# Mutating a minibinder against an HMA domain-containing protein

The target is an HMA domain-containing protein from Paracholeplasma.

Target sequence: MFLSIYRIKGIHCGSCISRIEKKALSLGAYKASFDIKEMILKVYYEEVIDNQLFVEEVKSMNYQIDFLASYDEDEIT

Starting binder sequence: GFVPAEEAPDWISLFQPIDGLDVMAFFEKDSKGFTAEVLLQDKNGNSRSMKFPYIGKNLDDFSDAELARIARRDYDRFMAYLRANQ

Modelled complex:
Amino acid sequence: MFLSIYRIKGIHCGSCISRIEKKALSLGAYKASFDIKEMILKVYYEEVIDNQLFVEEVKSMNYQIDFLASYDEDEIT
Amino acid sequence: GFVPAEEAPDWISLFQPIDGLDVMAFFEKDSKGFTAEVLLQDKNGNSRSMKFPYIGKNLDDFSDAELARIARRDYDRFMAYLRANQ
Repeated sequence: MFLSIYRIKGIHCGSCISRIEKKALSLGAYKASFDIKEMILKVYYEEVIDNQLFVEEVKSMNYQIDFLASYDEDEIT
Repeated sequence: GFVPAEEAPDWISLFQPIDGLDVMAFFEKDSKGFTAEVLLQDKNGNSRSMKFPYIGKNLDDFSDAELARIARRDYDRFMAYLRANQ
């Protein structure tokens, strides 16, 4: 079980957030959630996803996205 | 924080914490004026939103202070809706 953390800027609607979350799910994540205070996306997955592809897909939606970190979240809960 | 777009501001966002919730207001131009979308997020990351249309209004005519007042009023309307439906 893994967790990837991204910072996203340029979000301008709630459906935009949903679209980004759904894109992460389509790439193999089992959960994605967005923290609007910090503008951070948390992506949860069992098998490694292509972070570079995800970043490029989000950029194609006209957002700024930075990959921050990835963890083995089984040890975090 | 208020973060204006520099060259073609078709949208504006405003974040503020209200009543223990994180609240984001998105103001985006559309074909009839603009729409304010109020997004609420609790500390567990659960979020809900409601849209408020402003027909015949030009977003460019509103100051930061006016947009903050609209955001707070629409937040109050959204909270009233949620209380009535919970």

All structures and effects described here are computed predictions, and none has been checked by experiment.

1. The mutation M to A at position 24, in the binder's third strand, is predicted to be harmful relative to the starting design, which serves as the first reference. M24 lightly touches the target's I36 and M39, whereas alanine keeps only a faint contact with I36. The longer side chain probably helps cover this hydrophobic patch. The reference keeps M24.

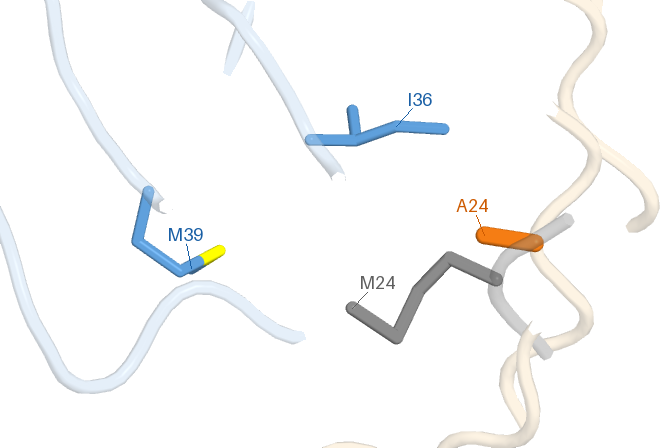
M to A at binder position 24 near target I36 and M39, with the old side chain in gray, the new one in orange and target residues in blue. Each close-up shows one of several predicted models, with close polar atoms joined by dashes; some don't hold up in repeat predictions, and the text doesn't count them.

2. Changing D to E at position 22, also in the third strand, is predicted to be harmless but no help. Both acids rest against the target's I36 and K37, and glutamate avoids the close approach to the like-charged target D35. Elsewhere, binder E6 gains contact with target K9 and a hydrogen bond to the backbone of target G10. These changes bring no net benefit, and D22 stays.

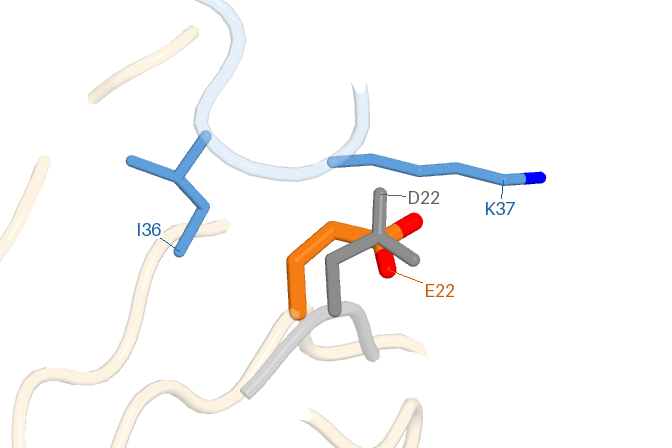
D to E at binder position 22, with target I36 and K37.

3. With F to M at position 26, further along the third strand, the mutant is expected to be a stronger binder. F26 lies against the target's I11, H12 and C13, while methionine touches only H12 and C13. Binder M24 now settles against target I36, and binder E6 makes the same contacts as in mutant 2. A flexible side chain may fit this loop better than a rigid ring, letting other residues seat themselves. This mutant becomes the reference.

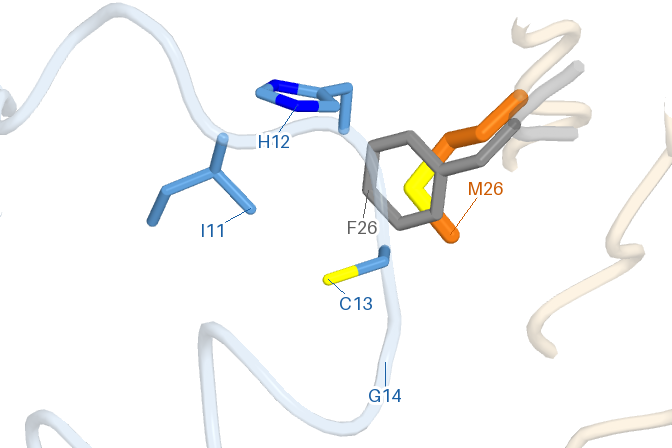
F to M at binder position 26, with target I11, H12, C13 and G14.

4. The mutation D to N at position 22 is predicted to be neutral. Asparagine preserves the contacts with target I36 and K37 and removes the negative charge near target D35. Since this gains nothing, the repulsion appears to cost little. The reference is unchanged.

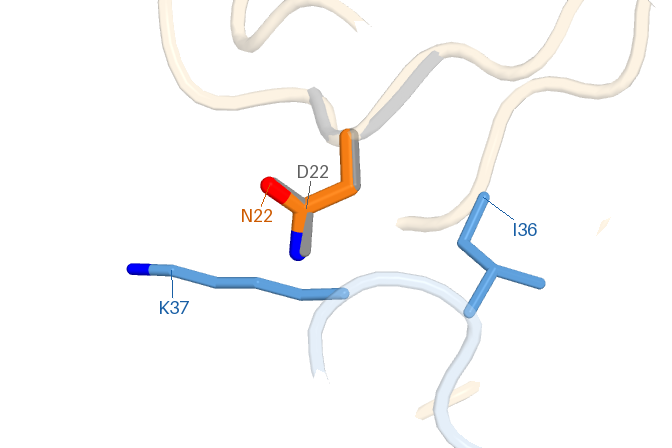
D to N at binder position 22, with target I36 and K37.

5. In the first strand, A to R at position 5 is predicted to be helpful. Alanine has no lasting contact with the target. Arginine reaches across to hydrogen-bond with the backbone of target I36 and K37, and it also lies against target M39. Its guanidinium group is a good donor for backbone carbonyls, and these new interactions probably account for the gain. R5 joins M26 in the reference.

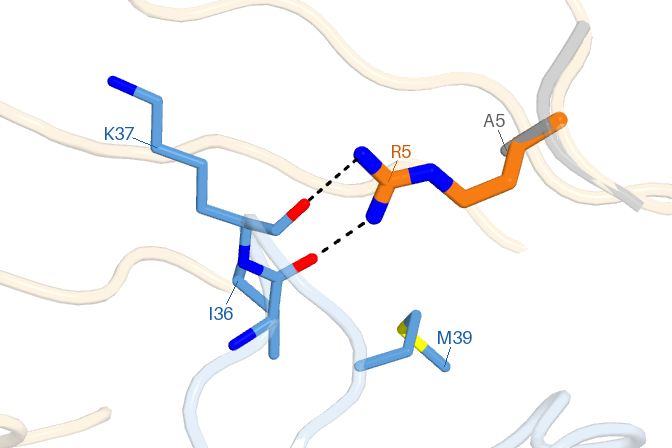
A to R at binder position 5, with target I36, K37 and M39.

6. The mutant with L to A at position 39, in the fourth strand, is expected to be a weaker binder. Leucine sits against the target's I36, which alanine only grazes. As at position 24, shortening a nonpolar side chain probably leaves this part of the target less well covered. Binder L39 is retained.

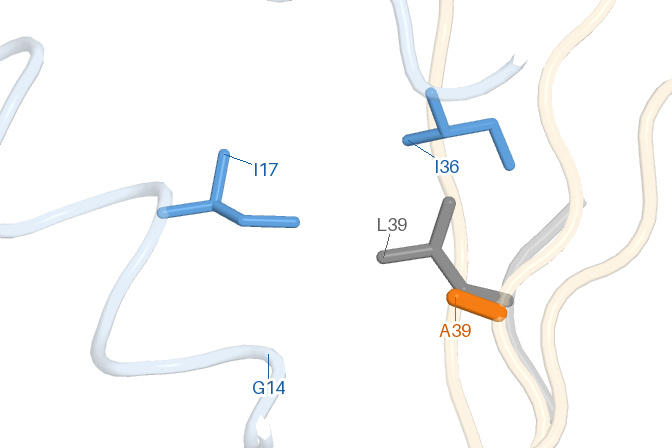
L to A at binder position 39, with target G14, I17 and I36.

7. Changing D to E at position 64, in the binder's first helix, is predicted to make no real difference. Neither residue makes a steady contact with the target, and the mutation conserves the charge, so the interface has little reason to respond. The reference keeps D64.

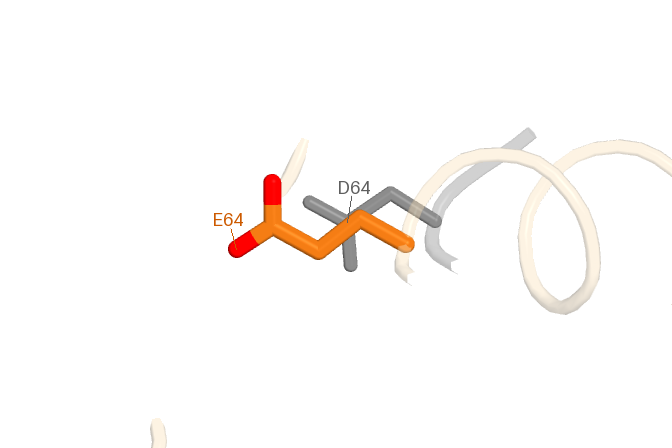
D to E at binder position 64, with no target residue near enough to be drawn.

8. The mutation E to H at position 6, in the first strand, is predicted to be harmful. E6 lies against target K9 and hydrogen-bonds to the backbone of target G10, but histidine holds no steady contact. A new contact between binder E37 and target C13 does not compensate. The loss suggests that glutamate helps fasten this strand to the target, and E6 stays.

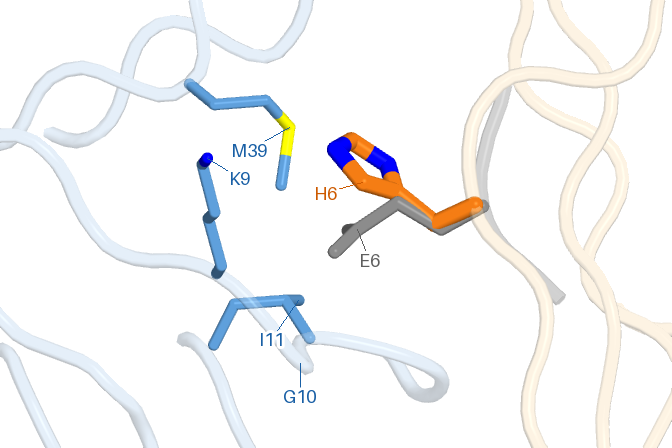
E to H at binder position 6, with target K9, G10, I11 and M39.

9. Replacing E with Q at position 28, in the third strand, is predicted to be harmless, without being an improvement. Both side chains rest against the target's H12 and form a hydrogen bond with it. The amide is close to the acid in size and shape, so a negative charge seems unnecessary here. The reference keeps E28.

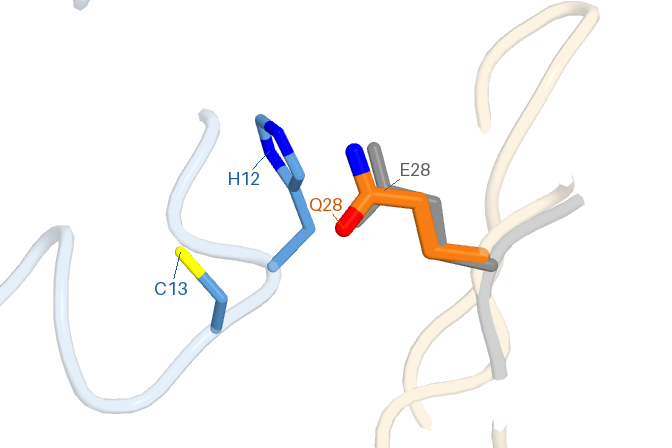
E to Q at binder position 28, with target H12 and C13.

10. With S to R at position 47, in the fifth strand, the mutant is expected to be a stronger binder. Serine makes no steady contact, whereas arginine lies along target I17 and forms a salt bridge with target E21. Binder E37 also gains contact with target C13. Arginine's long stem and charged tip suit a helix that presents a hydrophobic residue one turn from an acid, which likely explains the benefit. The new reference carries R5, M26 and R47.

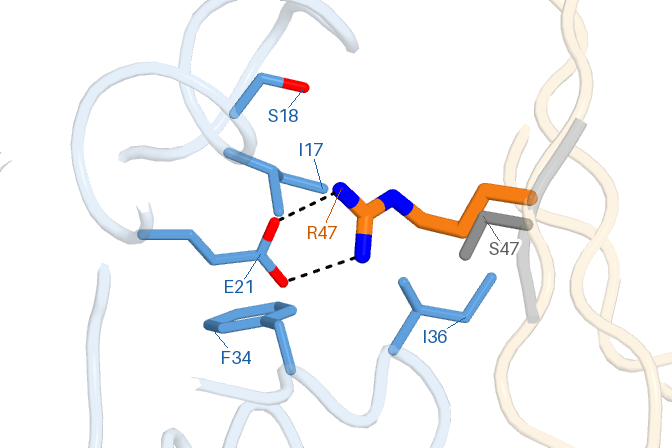
S to R at binder position 47, with target I17, S18, E21, F34 and I36.

11. The mutation R to L at position 5 is predicted to be harmful. Leucine keeps the contact with target M39, but its side chain cannot hydrogen-bond to the backbone of target I36 and K37. Taken with the earlier alanine, this suggests that arginine's value lies largely in its polar tip. R5 is kept.

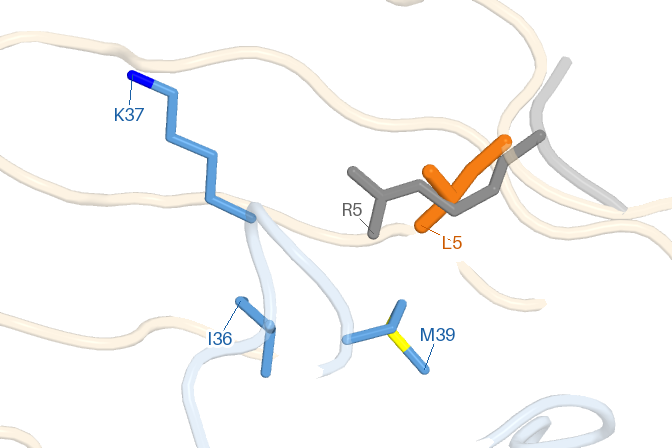
R to L at binder position 5, with target I36, K37 and M39.

12. Made in the current reference, D to N at position 22 is again predicted to be neutral. As before, the contacts with target I36 and K37 persist and the like-charge pairing with target D35 disappears. The position evidently accepts an acid or an amide, and D22 remains.

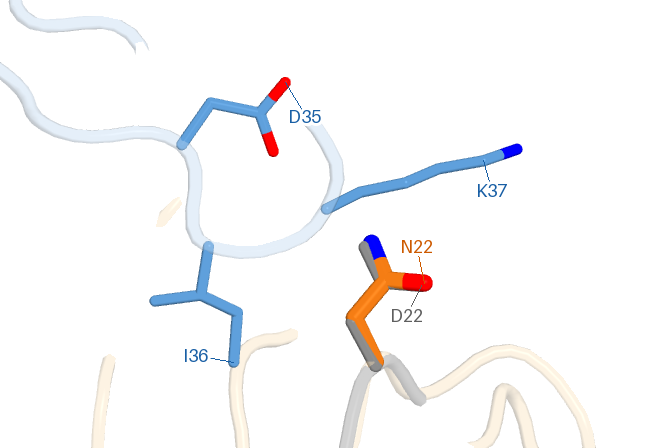
D to N at binder position 22, with target D35, I36 and K37.

13. The mutant with Q to Y at position 41, in the fourth strand, is expected to be a much weaker binder. Glutamine hydrogen-bonds to the backbone of both F34 and I36 of the target. Tyrosine still touches I36 and bonds to F34, but loses the bond to I36. Binder F15 also loses its contact with target I36, although binder R47 gains a hydrogen bond to target S18. An amide can donate and accept hydrogen bonds in a compact space, an arrangement that the bulky ring probably cannot reproduce. Q41 stays.

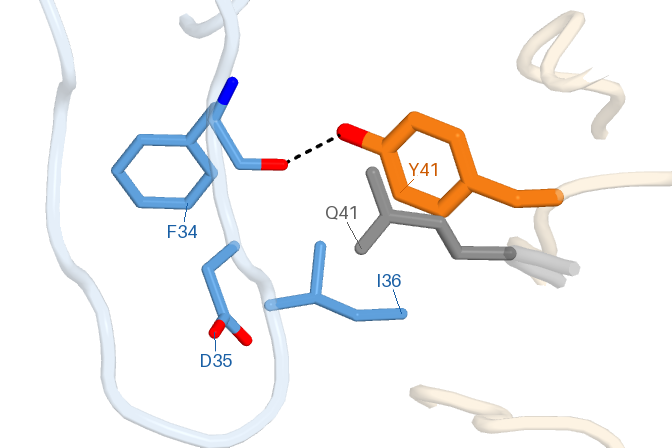
Q to Y at binder position 41, with target F34, D35 and I36.

14. In the current reference, E to Q at position 28 is predicted to leave binding about the same. This time glutamine rests against target H12 without the hydrogen bond that glutamate makes. The outcome matches that of mutant 9, so neither the bond nor the charge appears essential. E28 is retained.

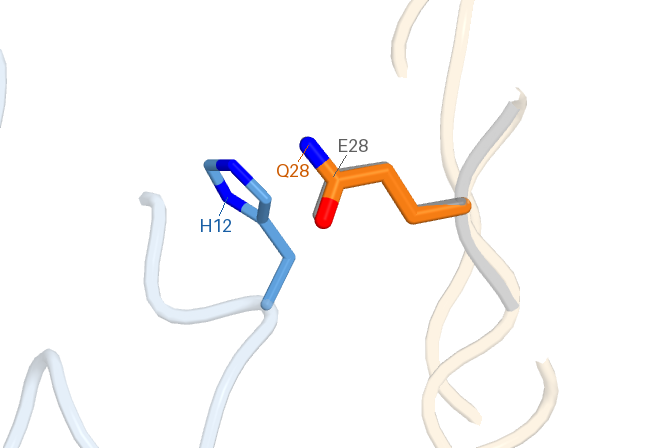
E to Q at binder position 28, with target H12.

15. Changing V to Y at position 23, in the third strand, is predicted to be harmful. Valine and tyrosine each make only a glancing contact with target I36, so the contacts do not explain the result. The larger residue might disturb the binder's own fold. The reference keeps V23.

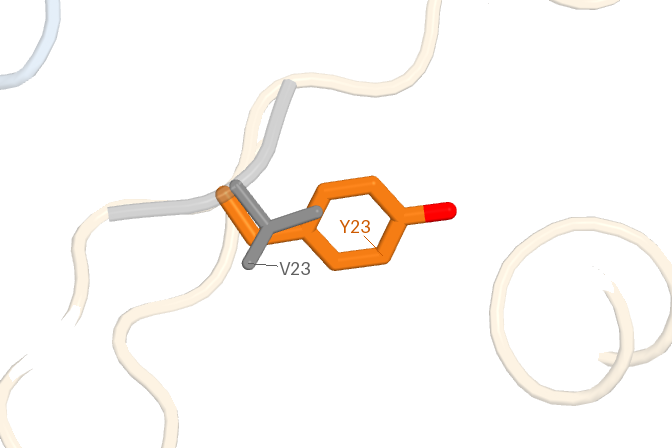
V to Y at binder position 23, with no target residue near enough to be drawn.

16. The mutation E to K at position 37, in the fourth strand, is predicted to be very harmful. Glutamate lies against target C13 and hydrogen-bonds to the backbone of target G14, while lysine only brushes target H12, C13 and G14. Binder M24 loses its close contact with target I36, and a new hydrogen bond from binder R47 to target S18 does not make up the loss. G14 lies at the start of a helix, where free backbone NH groups generally favor an acceptor, a role lysine cannot fill. That probably explains much of the penalty, and E37 stays.

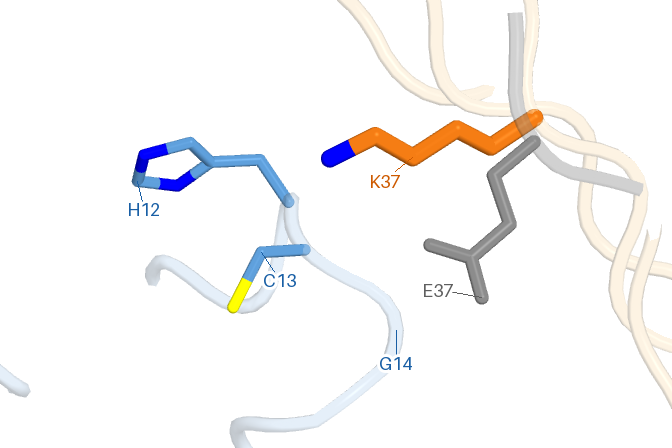
E to K at binder position 37, with target H12, C13 and G14.

17. With E to L at position 6, the mutant is expected to be a much weaker binder. Leucine still touches target K9 but gives up the hydrogen bond to the backbone of target G10. The neighboring binder residue R5 also shifts, trading its contact with target M39 for one with target K37. Nonpolar contact alone seems unable to replace glutamate, so E6 is kept.

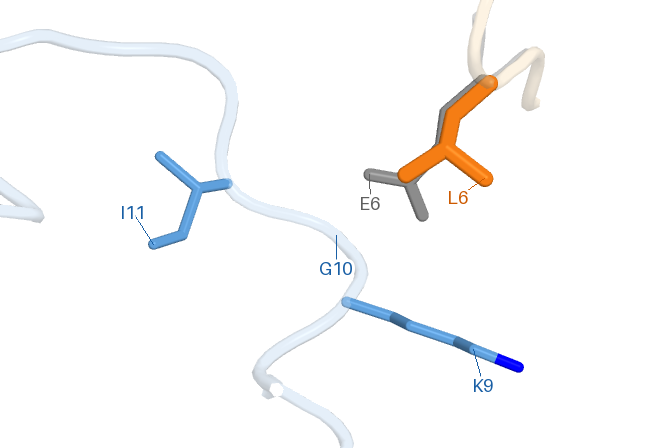
E to L at binder position 6, with target K9, G10 and I11.

18. The mutation E to W at position 6 is predicted to be very harmful. Tryptophan spreads over the target's K9, G10 and Q64, yet lacks the hydrogen bond to the G10 backbone. Histidine, leucine and tryptophan all lose this bond and the negative charge near target K9, so either or both may underlie their penalties. The reference is unchanged.

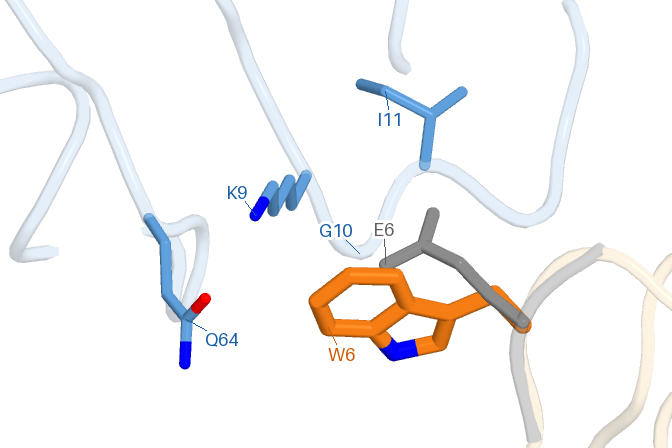
E to W at binder position 6, with target K9, G10, I11 and Q64.

The best design overall is mutant 10, which combines A to R at position 5, F to M at position 26 and S to R at position 47. It is expected to be a much stronger binder than the starting design, and its interface is modelled with confidence.

Final binder sequence: GFVPREEAPDWISLFQPIDGLDVMAMFEKDSKGFTAEVLLQDKNGNRRSMKFPYIGKNLDDFSDAELARIARRDYDRFMAYLRANQ

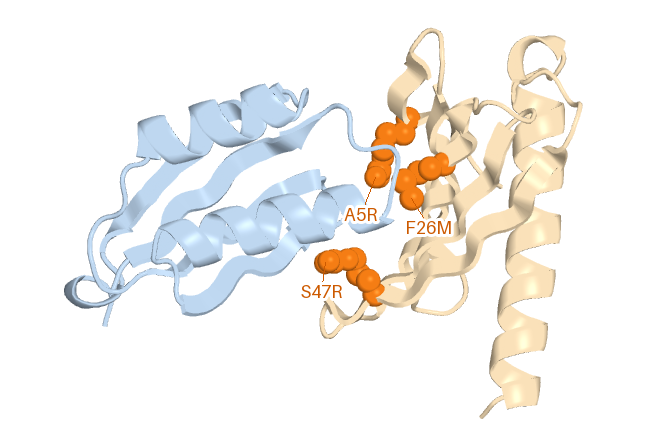
The final complex, with the target in pale blue, the binder in pale orange and the side chains that differ from the start as orange spheres.

The predictions favor a binder that covers the target's I36 with nonpolar side chains and meets the nearby backbone with well-matched polar groups. Binder M24 and L39 supply the nonpolar cover, and alanine serves less well at either position. At binder position 26, flexible methionine is preferred to phenylalanine against target H12 and C13. Binder F15 touches target I36 and K37, and binder W11 touches target G10 and H12, but neither is tested by mutation.

The favored polar residues on the binder are arginine at position 5 for the backbone of target I36 and K37, glutamate at 6 for that of G10, glutamate at 37 for that of G14, and glutamine at 41 for that of F34 and I36. Arginine at 47 extends the interface to target I17 and E21. Binder positions 22, 28 and 64 tolerate the conservative mutations tried, with no gain.

The predictions argue against reversing the charge at binder position 37, placing tyrosine at 23 or 41, and exchanging the hydrogen-bonding side chains at 5 and 6 for hydrophobic ones. Every tested mutation that removes a hydrogen bond to the target's backbone is predicted to weaken binding, even when the new side chain touches more of the target.